# Fitting an antibody to a mixed surface on a nucleotidyl transferase domain

A surface that mixes charged groups, exposed backbone and greasy side chains poses a difficult chemical problem. A binder has to cover the nonpolar parts while compensating the polar ones for the water they lose. The site studied here was such a surface, on a bacterial polymerase nucleotidyl transferase domain-containing protein, and the binder was an antibody Fv. All structures and binding outcomes below were computed, and none was measured.

Target sequence: MPVRSLNSSVLNWPDHHQVIDEFKKWAEKYKQVSNIIKIGYFGSYATSSYGVGSDLDVIIILNESDIPFNRRSTRFDLTSISVPADLVIYTEKEWNMMKNSKFHQYIENNAKWIK

Starting antibody: VH: QVQLQQSDAELVKPGASVKISCKASGYNFLSSRLHWVKQKPEQGLEWIGYIFPKNGRTKYNEKFKGKATLTADKSSSTAYMQLNSLTSEDSAVYFCKMSKPSYWGQGTTLTVSS VL: DIVMTQSQKFMSTSLGNRVSVTCKASQNIDIRFAWFQQKPGQSPKTLIYSIEVRASGVPDRFTGSGSGTDFTLTINNVQSEDLAEYFCQQYYSIPLTFGGGTKLEIK

Structure prediction before any mutation:
Amino acid sequence: MPVRSLNSSVLNWPDHHQVIDEFKKWAEKYKQVSNIIKIGYFGSYATSSYGVGSDLDVIIILNESDIPFNRRSTRFDLTSISVPADLVIYTEKEWNMMKNSKFHQYIENNAKWIK
Amino acid sequence: QVQLQQSDAELVKPGASVKISCKASGYNFLSSRLHWVKQKPEQGLEWIGYIFPKNGRTKYNEKFKGKATLTADKSSSTAYMQLNSLTSEDSAVYFCKMSKPSYWGQGTTLTVSS
Amino acid sequence: DIVMTQSQKFMSTSLGNRVSVTCKASQNIDIRFAWFQQKPGQSPKTLIYSIEVRASGVPDRFTGSGSGTDFTLTINNVQSEDLAEYFCQQYYSIPLTFGGGTKLEIK
């Protein structure tokens, strides 16, 4: 017997539109915050390759930060989003320094920005 | 300070079950996957699976289906892994791990001895 | 399953030198690649994710590079505290898989 039931809530994943709507609603809190330059998502939701159990990959670009990189994400509460959410946060200076990296190119080619 | 605090080392007999805990603090337990990883000396690291504590969703490495059961208690910010039908091959150090932020628990050593 | 291969199990170097640890994936894994450091008796620590992005608190002398299936961790100006085992990992698809590890010794 599988540990997880095949007739469990696993088969009732939120649809793509629900997740994107949740993200947009979550982001509304930050549209007026001047230190936040860009908010977007990338990965499977941005490329329409999502499936059951897909993560929402979130990227935020700040004008500046006095908070170390590894603690920046703890300042954002993504619990209103119904799927796992991964958050990466860069300052504009850090992002510009990365512009020739494969990660930067990936984001520029695939991300959907809502701010 | 993000911290993943695991339960103490266990010494158990073959055929028994064990439940290892991983208590999280200093981050958003409900928004992130919590992973479990097995490490045997000289054999490296094996991914067991993850749980998404918000709704209890899990994914397992096929090798560990039937062996491991992952659960979480939202109110105490604690994840659990139960290992069943223990054999000497289950003797290892087990880690819980978060990817956001990227932190590892201190590990729980399991010794299965007759 | 995606196989991650670290062909060198052991490497030895001297303080101040430059050393490179390599890892091959059995298929293209996009940017979903990471390096971990594990010092004796300790839990692993994330060094690099997304091929090239240093985790917080990781010294600049650690750099990641590569693409597709071939990845390299470079340690410049090796320090005594770099005595550790280094693992690569893919997080492109389930099951998540790790390389077998490379132990770095410092003379």

The prefixes H: and L: mark the antibody's heavy and light chains, and residues without a prefix belong to the target. Numbering runs sequentially along each chain and follows no antibody convention.

In the starting model, the heavy chain lay along the target's Leu78 to Asp86 stretch and reached Trp13 and Asp55. The light chain covered the helical residues Lys102, Phe103 and Tyr106, and L:Arg32 formed a salt bridge with Asp57. Each candidate was built on the best design so far and compared with it.

## 1. L:Asp30 and L:Ser50

Changing L:aspartate 30 to glutamate and L:serine 50 to leucine left predicted binding essentially unchanged. The aspartate had rested against Tyr106, whereas the glutamate only grazed it. Leucine lay against Phe103, as serine had. Elsewhere, L:Ile31 reached Phe42, but L:Glu52 lost its salt bridge to Lys102. Gains and losses may have cancelled, and the starting design stayed in place.

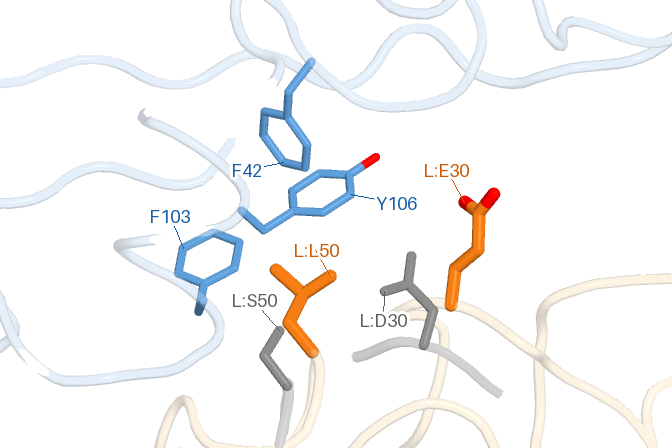
L:serine 50 to leucine and L:aspartate 30 to glutamate near Phe42, Phe103 and Tyr106, with old side chains gray, new ones orange and target residues blue. Dashes in these pictures mark polar contacts in a single prediction; only those that persist from model to model count as bonds in the text.

## 2. H:Ser31, H:Phe52 and L:Ser50

With H:serine 31 changed to glutamate, H:phenylalanine 52 to leucine and L:serine 50 to glycine, the candidate was predicted to bind more weakly. H:Ser31 had touched Leu78 and hydrogen-bonded to the backbone of Thr79 and Ala85. H:Phe52 had covered Ser82, Val83 and Pro84, and L:Ser50 had met Phe103. The candidate could not be placed reliably on the target, so its contacts were unknown and no single change could be blamed. All three were discarded.

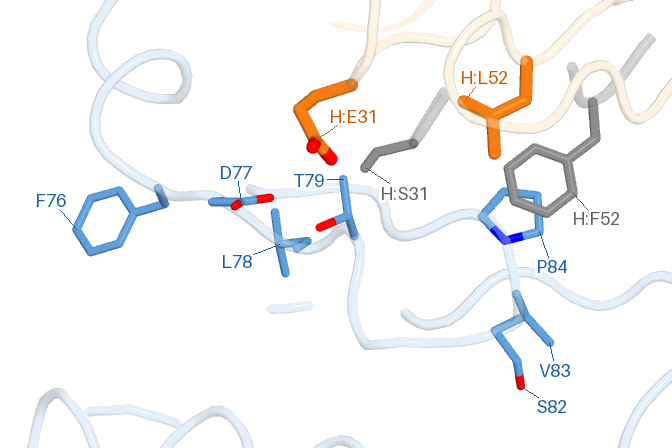
H:serine 31 to glutamate and H:phenylalanine 52 to leucine beside Leu78, Thr79, Ser82, Val83 and Pro84.

## 3. H:Arg33

Changing H:arginine 33 to serine, in CDR-H1, was predicted to be advantageous. The arginine had made a salt bridge with Asp55, a hydrogen bond to the Gly53 backbone and a contact with Pro84. Serine retained only the Pro84 contact. The antibody shifted, bringing H:Tyr50 and H:Lys59 against Trp13 while giving up a few contacts elsewhere. Removing the long side chain probably allowed a better overall fit, worth more than the salt bridge. This became the best design so far.

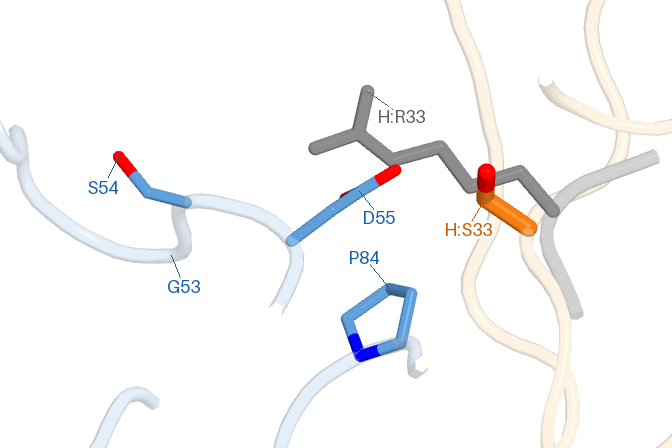
H:arginine 33 to serine near Gly53, Asp55 and Pro84.

## 4. H:Asn55

Predicted binding was about the same after changing H:asparagine 55 to serine. In this part of CDR-H2, asparagine had only brushed Ser82, and serine only brushed Leu11. Exchanging small polar residues at the rim apparently mattered little, and the asparagine stayed.

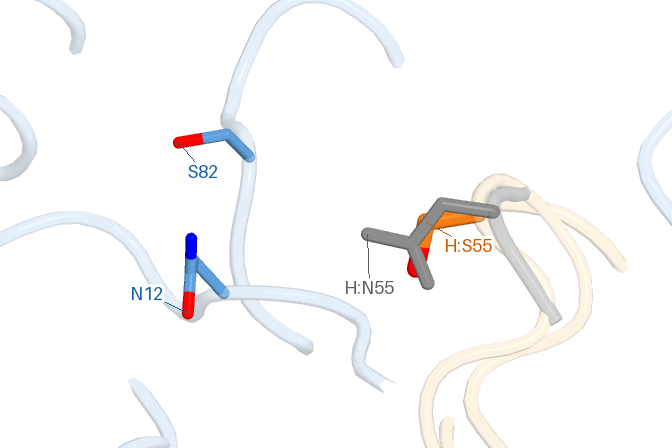
H:asparagine 55 to serine near Asn12 and Ser82.

## 5. H:Tyr50

The change of H:tyrosine 50 to arginine was predicted to be tolerated, without a clear gain. Both side chains hydrogen-bonded to the Gly53 backbone, but arginine exchanged the tyrosine's contact with Trp13 for a salt bridge to Asp55. Charged groups are costly to remove from water, which may explain why the new ion pair was no better than the aromatic contact. Tyrosine was retained.

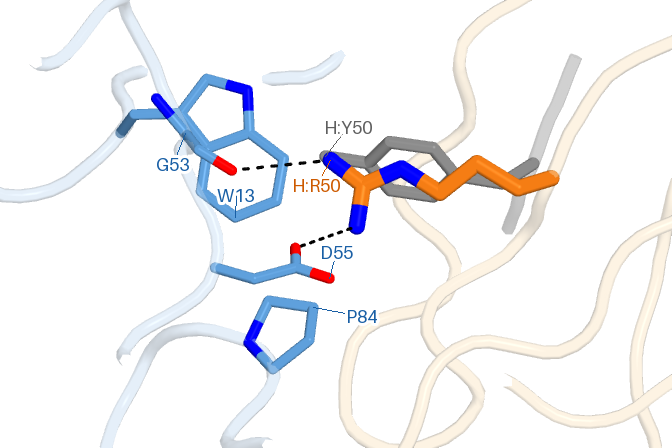
H:tyrosine 50 to arginine among Trp13, Gly53, Asp55 and Pro84.

## 6. H:Ser33 and L:Glu52

A candidate changing H:serine 33 to alanine and L:glutamate 52 to aspartate was predicted to bind more tightly. Alanine sat against Pro84 as serine had, offering a methyl group to a nonpolar ring. In CDR-L2, aspartate preserved the contacts with Ser101 and Lys102 and the hydrogen bond to the Lys102 backbone, but lost the salt bridge. The shorter acid may have fitted this backbone more comfortably, although the two changes could not be separated. Both were carried forward.

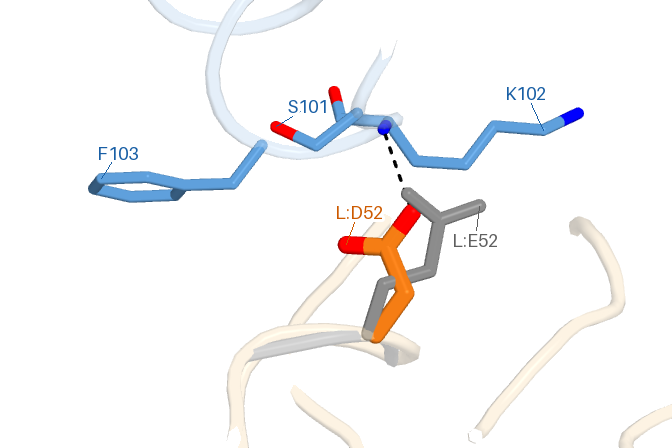
L:glutamate 52 to aspartate beside Ser101, Lys102 and Phe103.

## 7. H:Arg57

Changing H:arginine 57 to alanine improved predicted binding. This CDR-H2 arginine had lain against Leu11 and Trp13 and hydrogen-bonded to the Asn12 backbone. Alanine touched only Trp13, so the contacts alone did not explain the gain. Possibly a flexible, charged side chain had cost more to hold there than it returned. The alanine was kept.

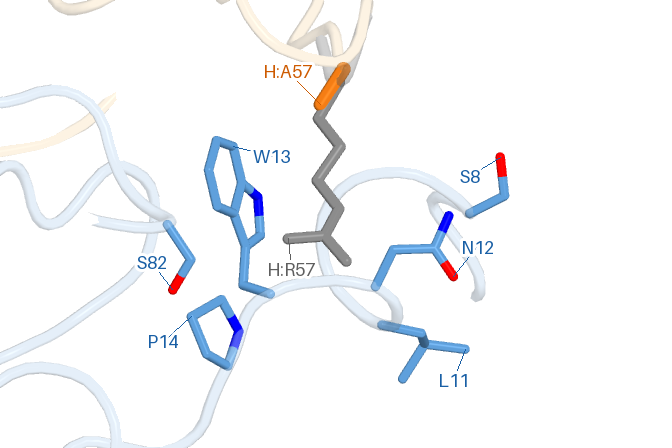
H:arginine 57 to alanine near Leu11, Asn12 and Trp13.

## 8. H:Phe52

Predicted binding was reduced by changing H:phenylalanine 52 to tyrosine. The ring still covered Ser82, Val83 and Pro84, and tyrosine added hydrogen bonds to the backbone of Ile81 and Val83. However, it no longer touched Trp13, and H:Lys59 left Gly53. Accommodating the hydroxyl may have disturbed a close fit by more than the new bonds could repay. Phenylalanine stayed.

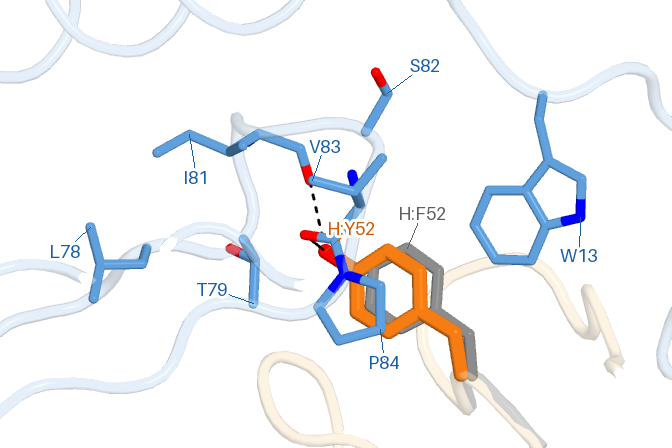
H:phenylalanine 52 to tyrosine with Trp13 and the Ile81 to Pro84 segment.

## 9. H:Asn28, H:Phe52 and H:Lys59

Changing H:asparagine 28 to methionine, H:phenylalanine 52 to methionine and H:lysine 59 to tryptophan was predicted to be severely damaging. The asparagine had hydrogen-bonded to Asp77, the phenylalanine had covered Trp13 and Ser82 to Pro84, and the lysine had touched Trp13 and Gly53. No trustworthy binding arrangement emerged for the candidate. Losing a polar partner, removing a flat ring or adding bulk could each have contributed, and none of the changes was adopted.

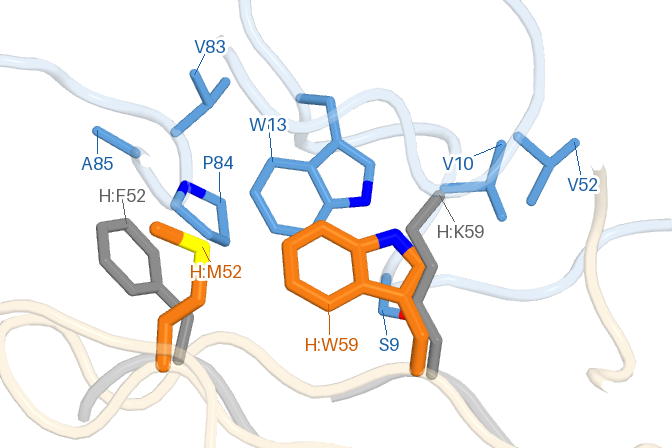
H:phenylalanine 52 to methionine and H:lysine 59 to tryptophan, laid onto the earlier design's pose near Trp13, Val52, Val83 and Pro84.

## 10. H:Ser99, L:Asp30 and L:Ile51

Together, H:serine 99 to glycine, L:aspartate 30 to glutamate and L:isoleucine 51 to leucine were predicted to tighten binding. The serine had been only marginally in touch with Asp55 and Asp86, and glycine made no lasting contact. Glutamate added a hydrogen bond to Tyr106, plausibly through its longer reach. Leucine lay against Lys102 as isoleucine had, while L:Ile31 and the L:Gly66 backbone also engaged that lysine.

The same glutamate had brought no net gain alongside L:Leu50 in candidate 1, so the credit belonged to the combination. All three changes entered the best design so far.

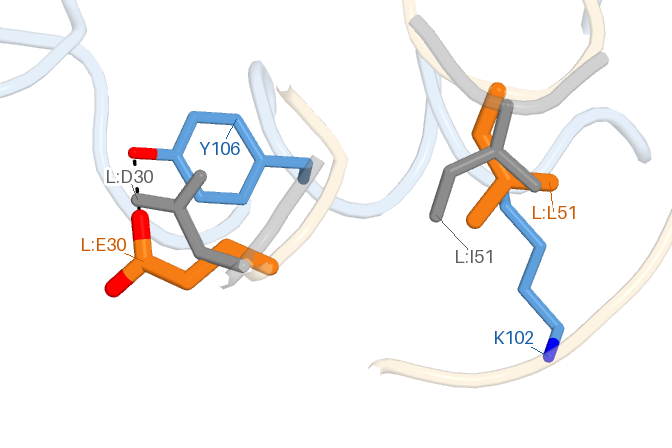
L:aspartate 30 to glutamate and L:isoleucine 51 to leucine beside Lys102 and Tyr106.

## 11. H:Phe52

With H:phenylalanine 52 changed to proline, the antibody was predicted to bind much more weakly. Proline touched Pro84 but could not reach Trp13, Ser82 or Val83. H:Asn28 also lost a hydrogen bond to Thr79, and H:Lys59 withdrew from Val52 and Gly53. The small ring probably left a gap and may have distorted CDR-H2. It was rejected.

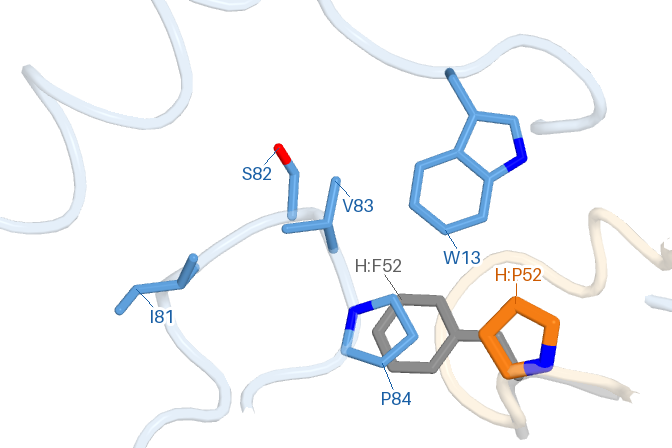
H:phenylalanine 52 to proline near Trp13, Ser82, Val83 and Pro84.

## 12. H:Ala33 and H:Lys100

Changing H:alanine 33 to serine and H:lysine 100 to arginine made little difference to predicted binding. Serine preserved the Pro84 contact, and arginine lay against Asp86 like the lysine before it, neither forming a salt bridge. L:Ile31 lost touch with Lys102. The result suggested that either small residue suited H:33, and neither change was kept.

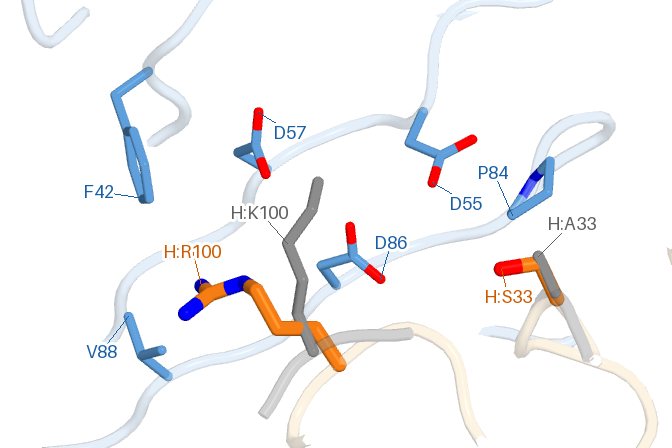
H:lysine 100 to arginine and H:alanine 33 to serine near Asp55, Pro84 and Asp86.

## 13. L:Glu30 and L:Asp52

Returning L:glutamate 30 to aspartate and L:aspartate 52 to glutamate sharply reduced predicted binding. L:Asp30 still hydrogen-bonded to Tyr106. L:Glu52 held on to the Phe103 backbone but lost the Ser101 contact and the hydrogen bond to the Lys102 backbone. Other contacts rearranged in both chains.

Since charge was conserved, side-chain length was the likely issue. The local losses and candidate 6 both pointed toward L:52, though neither candidate tested it alone. The best design so far was unchanged.

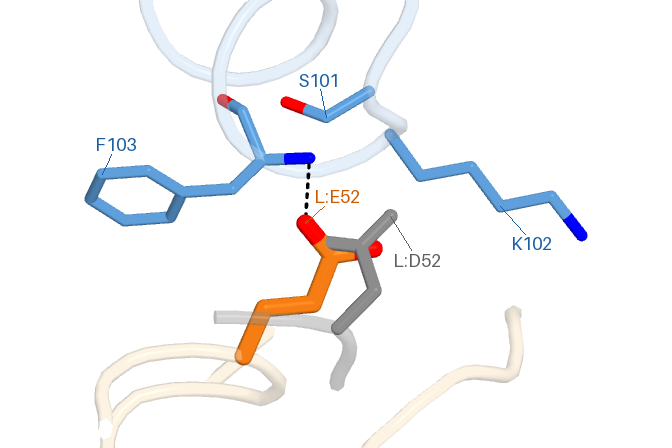
L:aspartate 52 to glutamate beside Ser101, Lys102 and Phe103.

## 14. H:Lys100 and L:Leu96

Changing H:lysine 100 to proline and L:leucine 96 to glutamate was predicted to be advantageous. Proline took over the Asp86 contact, while neither residue at L:96, in CDR-L3, touched the target consistently. H:Tyr103 settled against Asn70, but H:Phe52 left Trp13 and L:Ile31 left Lys102. These contacts offered no clear explanation. Proline may have stiffened CDR-H3 in a useful shape, or the glutamate may have acted indirectly. Both were carried forward.

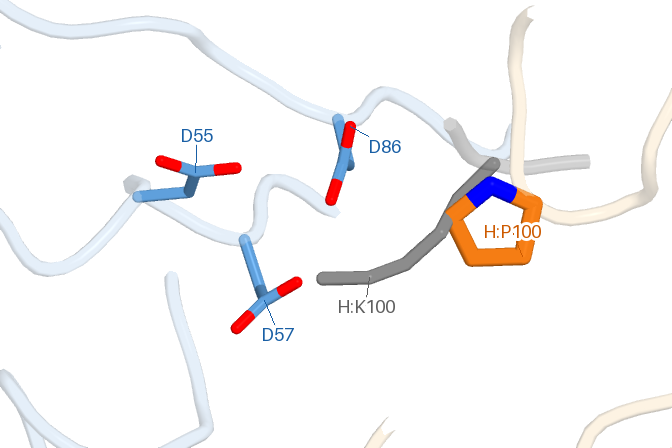
H:lysine 100 to proline near Asp55, Asp57 and Asp86.

## 15. H:Gly56 and L:Ser50

The candidate changing H:glycine 56 to aspartate and L:serine 50 to arginine was predicted to bind more weakly. Neither residue at H:56 held a contact with the target. Arginine kept the Phe103 contact and reached Val88, placing a charged side chain among nonpolar ones. Hydrogen bonds from H:Tyr50 to Asp55 and from L:Tyr49 to Tyr90 disappeared. Either burying that charge or losing glycine's backbone freedom could have been responsible, and both changes were dropped.

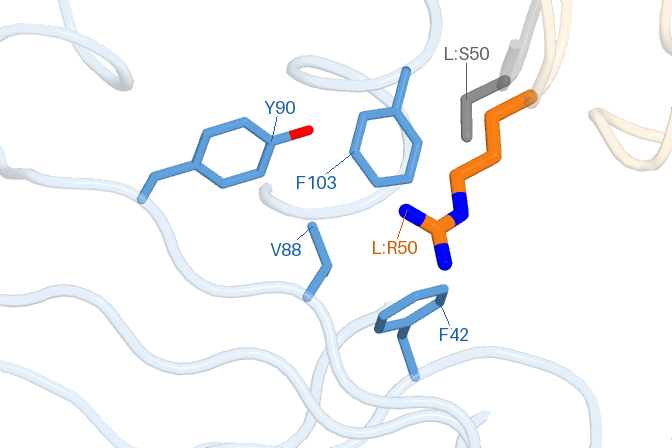
L:serine 50 to arginine among Phe42, Val88, Tyr90 and Phe103.

## What this target wants from a binder

The best design overall was candidate 14, which had a confidently modelled interface and was predicted to bind far more tightly than the start. It carried H:Ala33, H:Ala57, H:Gly99, H:Pro100, L:Glu30, L:Leu51, L:Asp52 and L:Glu96.

Final antibody: VH: QVQLQQSDAELVKPGASVKISCKASGYNFLSSALHWVKQKPEQGLEWIGYIFPKNGATKYNEKFKGKATLTADKSSSTAYMQLNSLTSEDSAVYFCKMGPPSYWGQGTTLTVSS VL: DIVMTQSQKFMSTSLGNRVSVTCKASQNIEIRFAWFQQKPGQSPKTLIYSLDVRASGVPDRFTGSGSGTDFTLTINNVQSEDLAEYFCQQYYSIPETFGGGTKLEIK

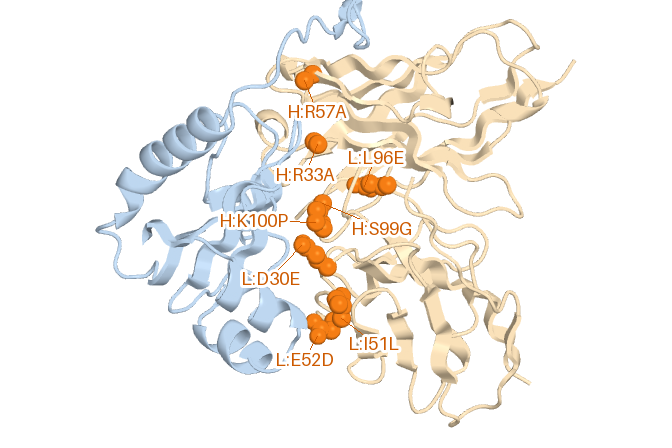
The final complex, with the target pale blue, the antibody pale orange and side chains that differ from the start shown as orange spheres.

In the heavy chain, the predictions favored phenylalanine at H:52 over Ser82, Val83 and Pro84, with small side chains at H:33 beside Pro84 and H:57 beside Trp13. H:Tyr50 linked Trp13 and Asp55, though arginine served about as well. H:Asn28, H:Ser31 and H:Lys54 supplied hydrogen bonds along Asp77 to Ala85. Glycine at H:99 and proline at H:100, the latter against Asp86, were favored only as parts of combined changes.

In the light chain, the preferred combination placed a short acid at L:52 against the Lys102 and Phe103 backbone and a longer one at L:30 against Tyr106. Nonpolar L:Ile31 and L:Val53 covered Phe103, L:Leu51 met Lys102, and L:Arg32 retained its salt bridge to Asp57.

The predictions argued against arginine at H:33 or H:57, against tyrosine or proline at H:52 and, less certainly, against glutamate at L:52 or arginine at L:50. Across this site they favored side chains of the right size and shape, and an extra salt bridge or hydrogen bond was no guarantee of tighter predicted binding.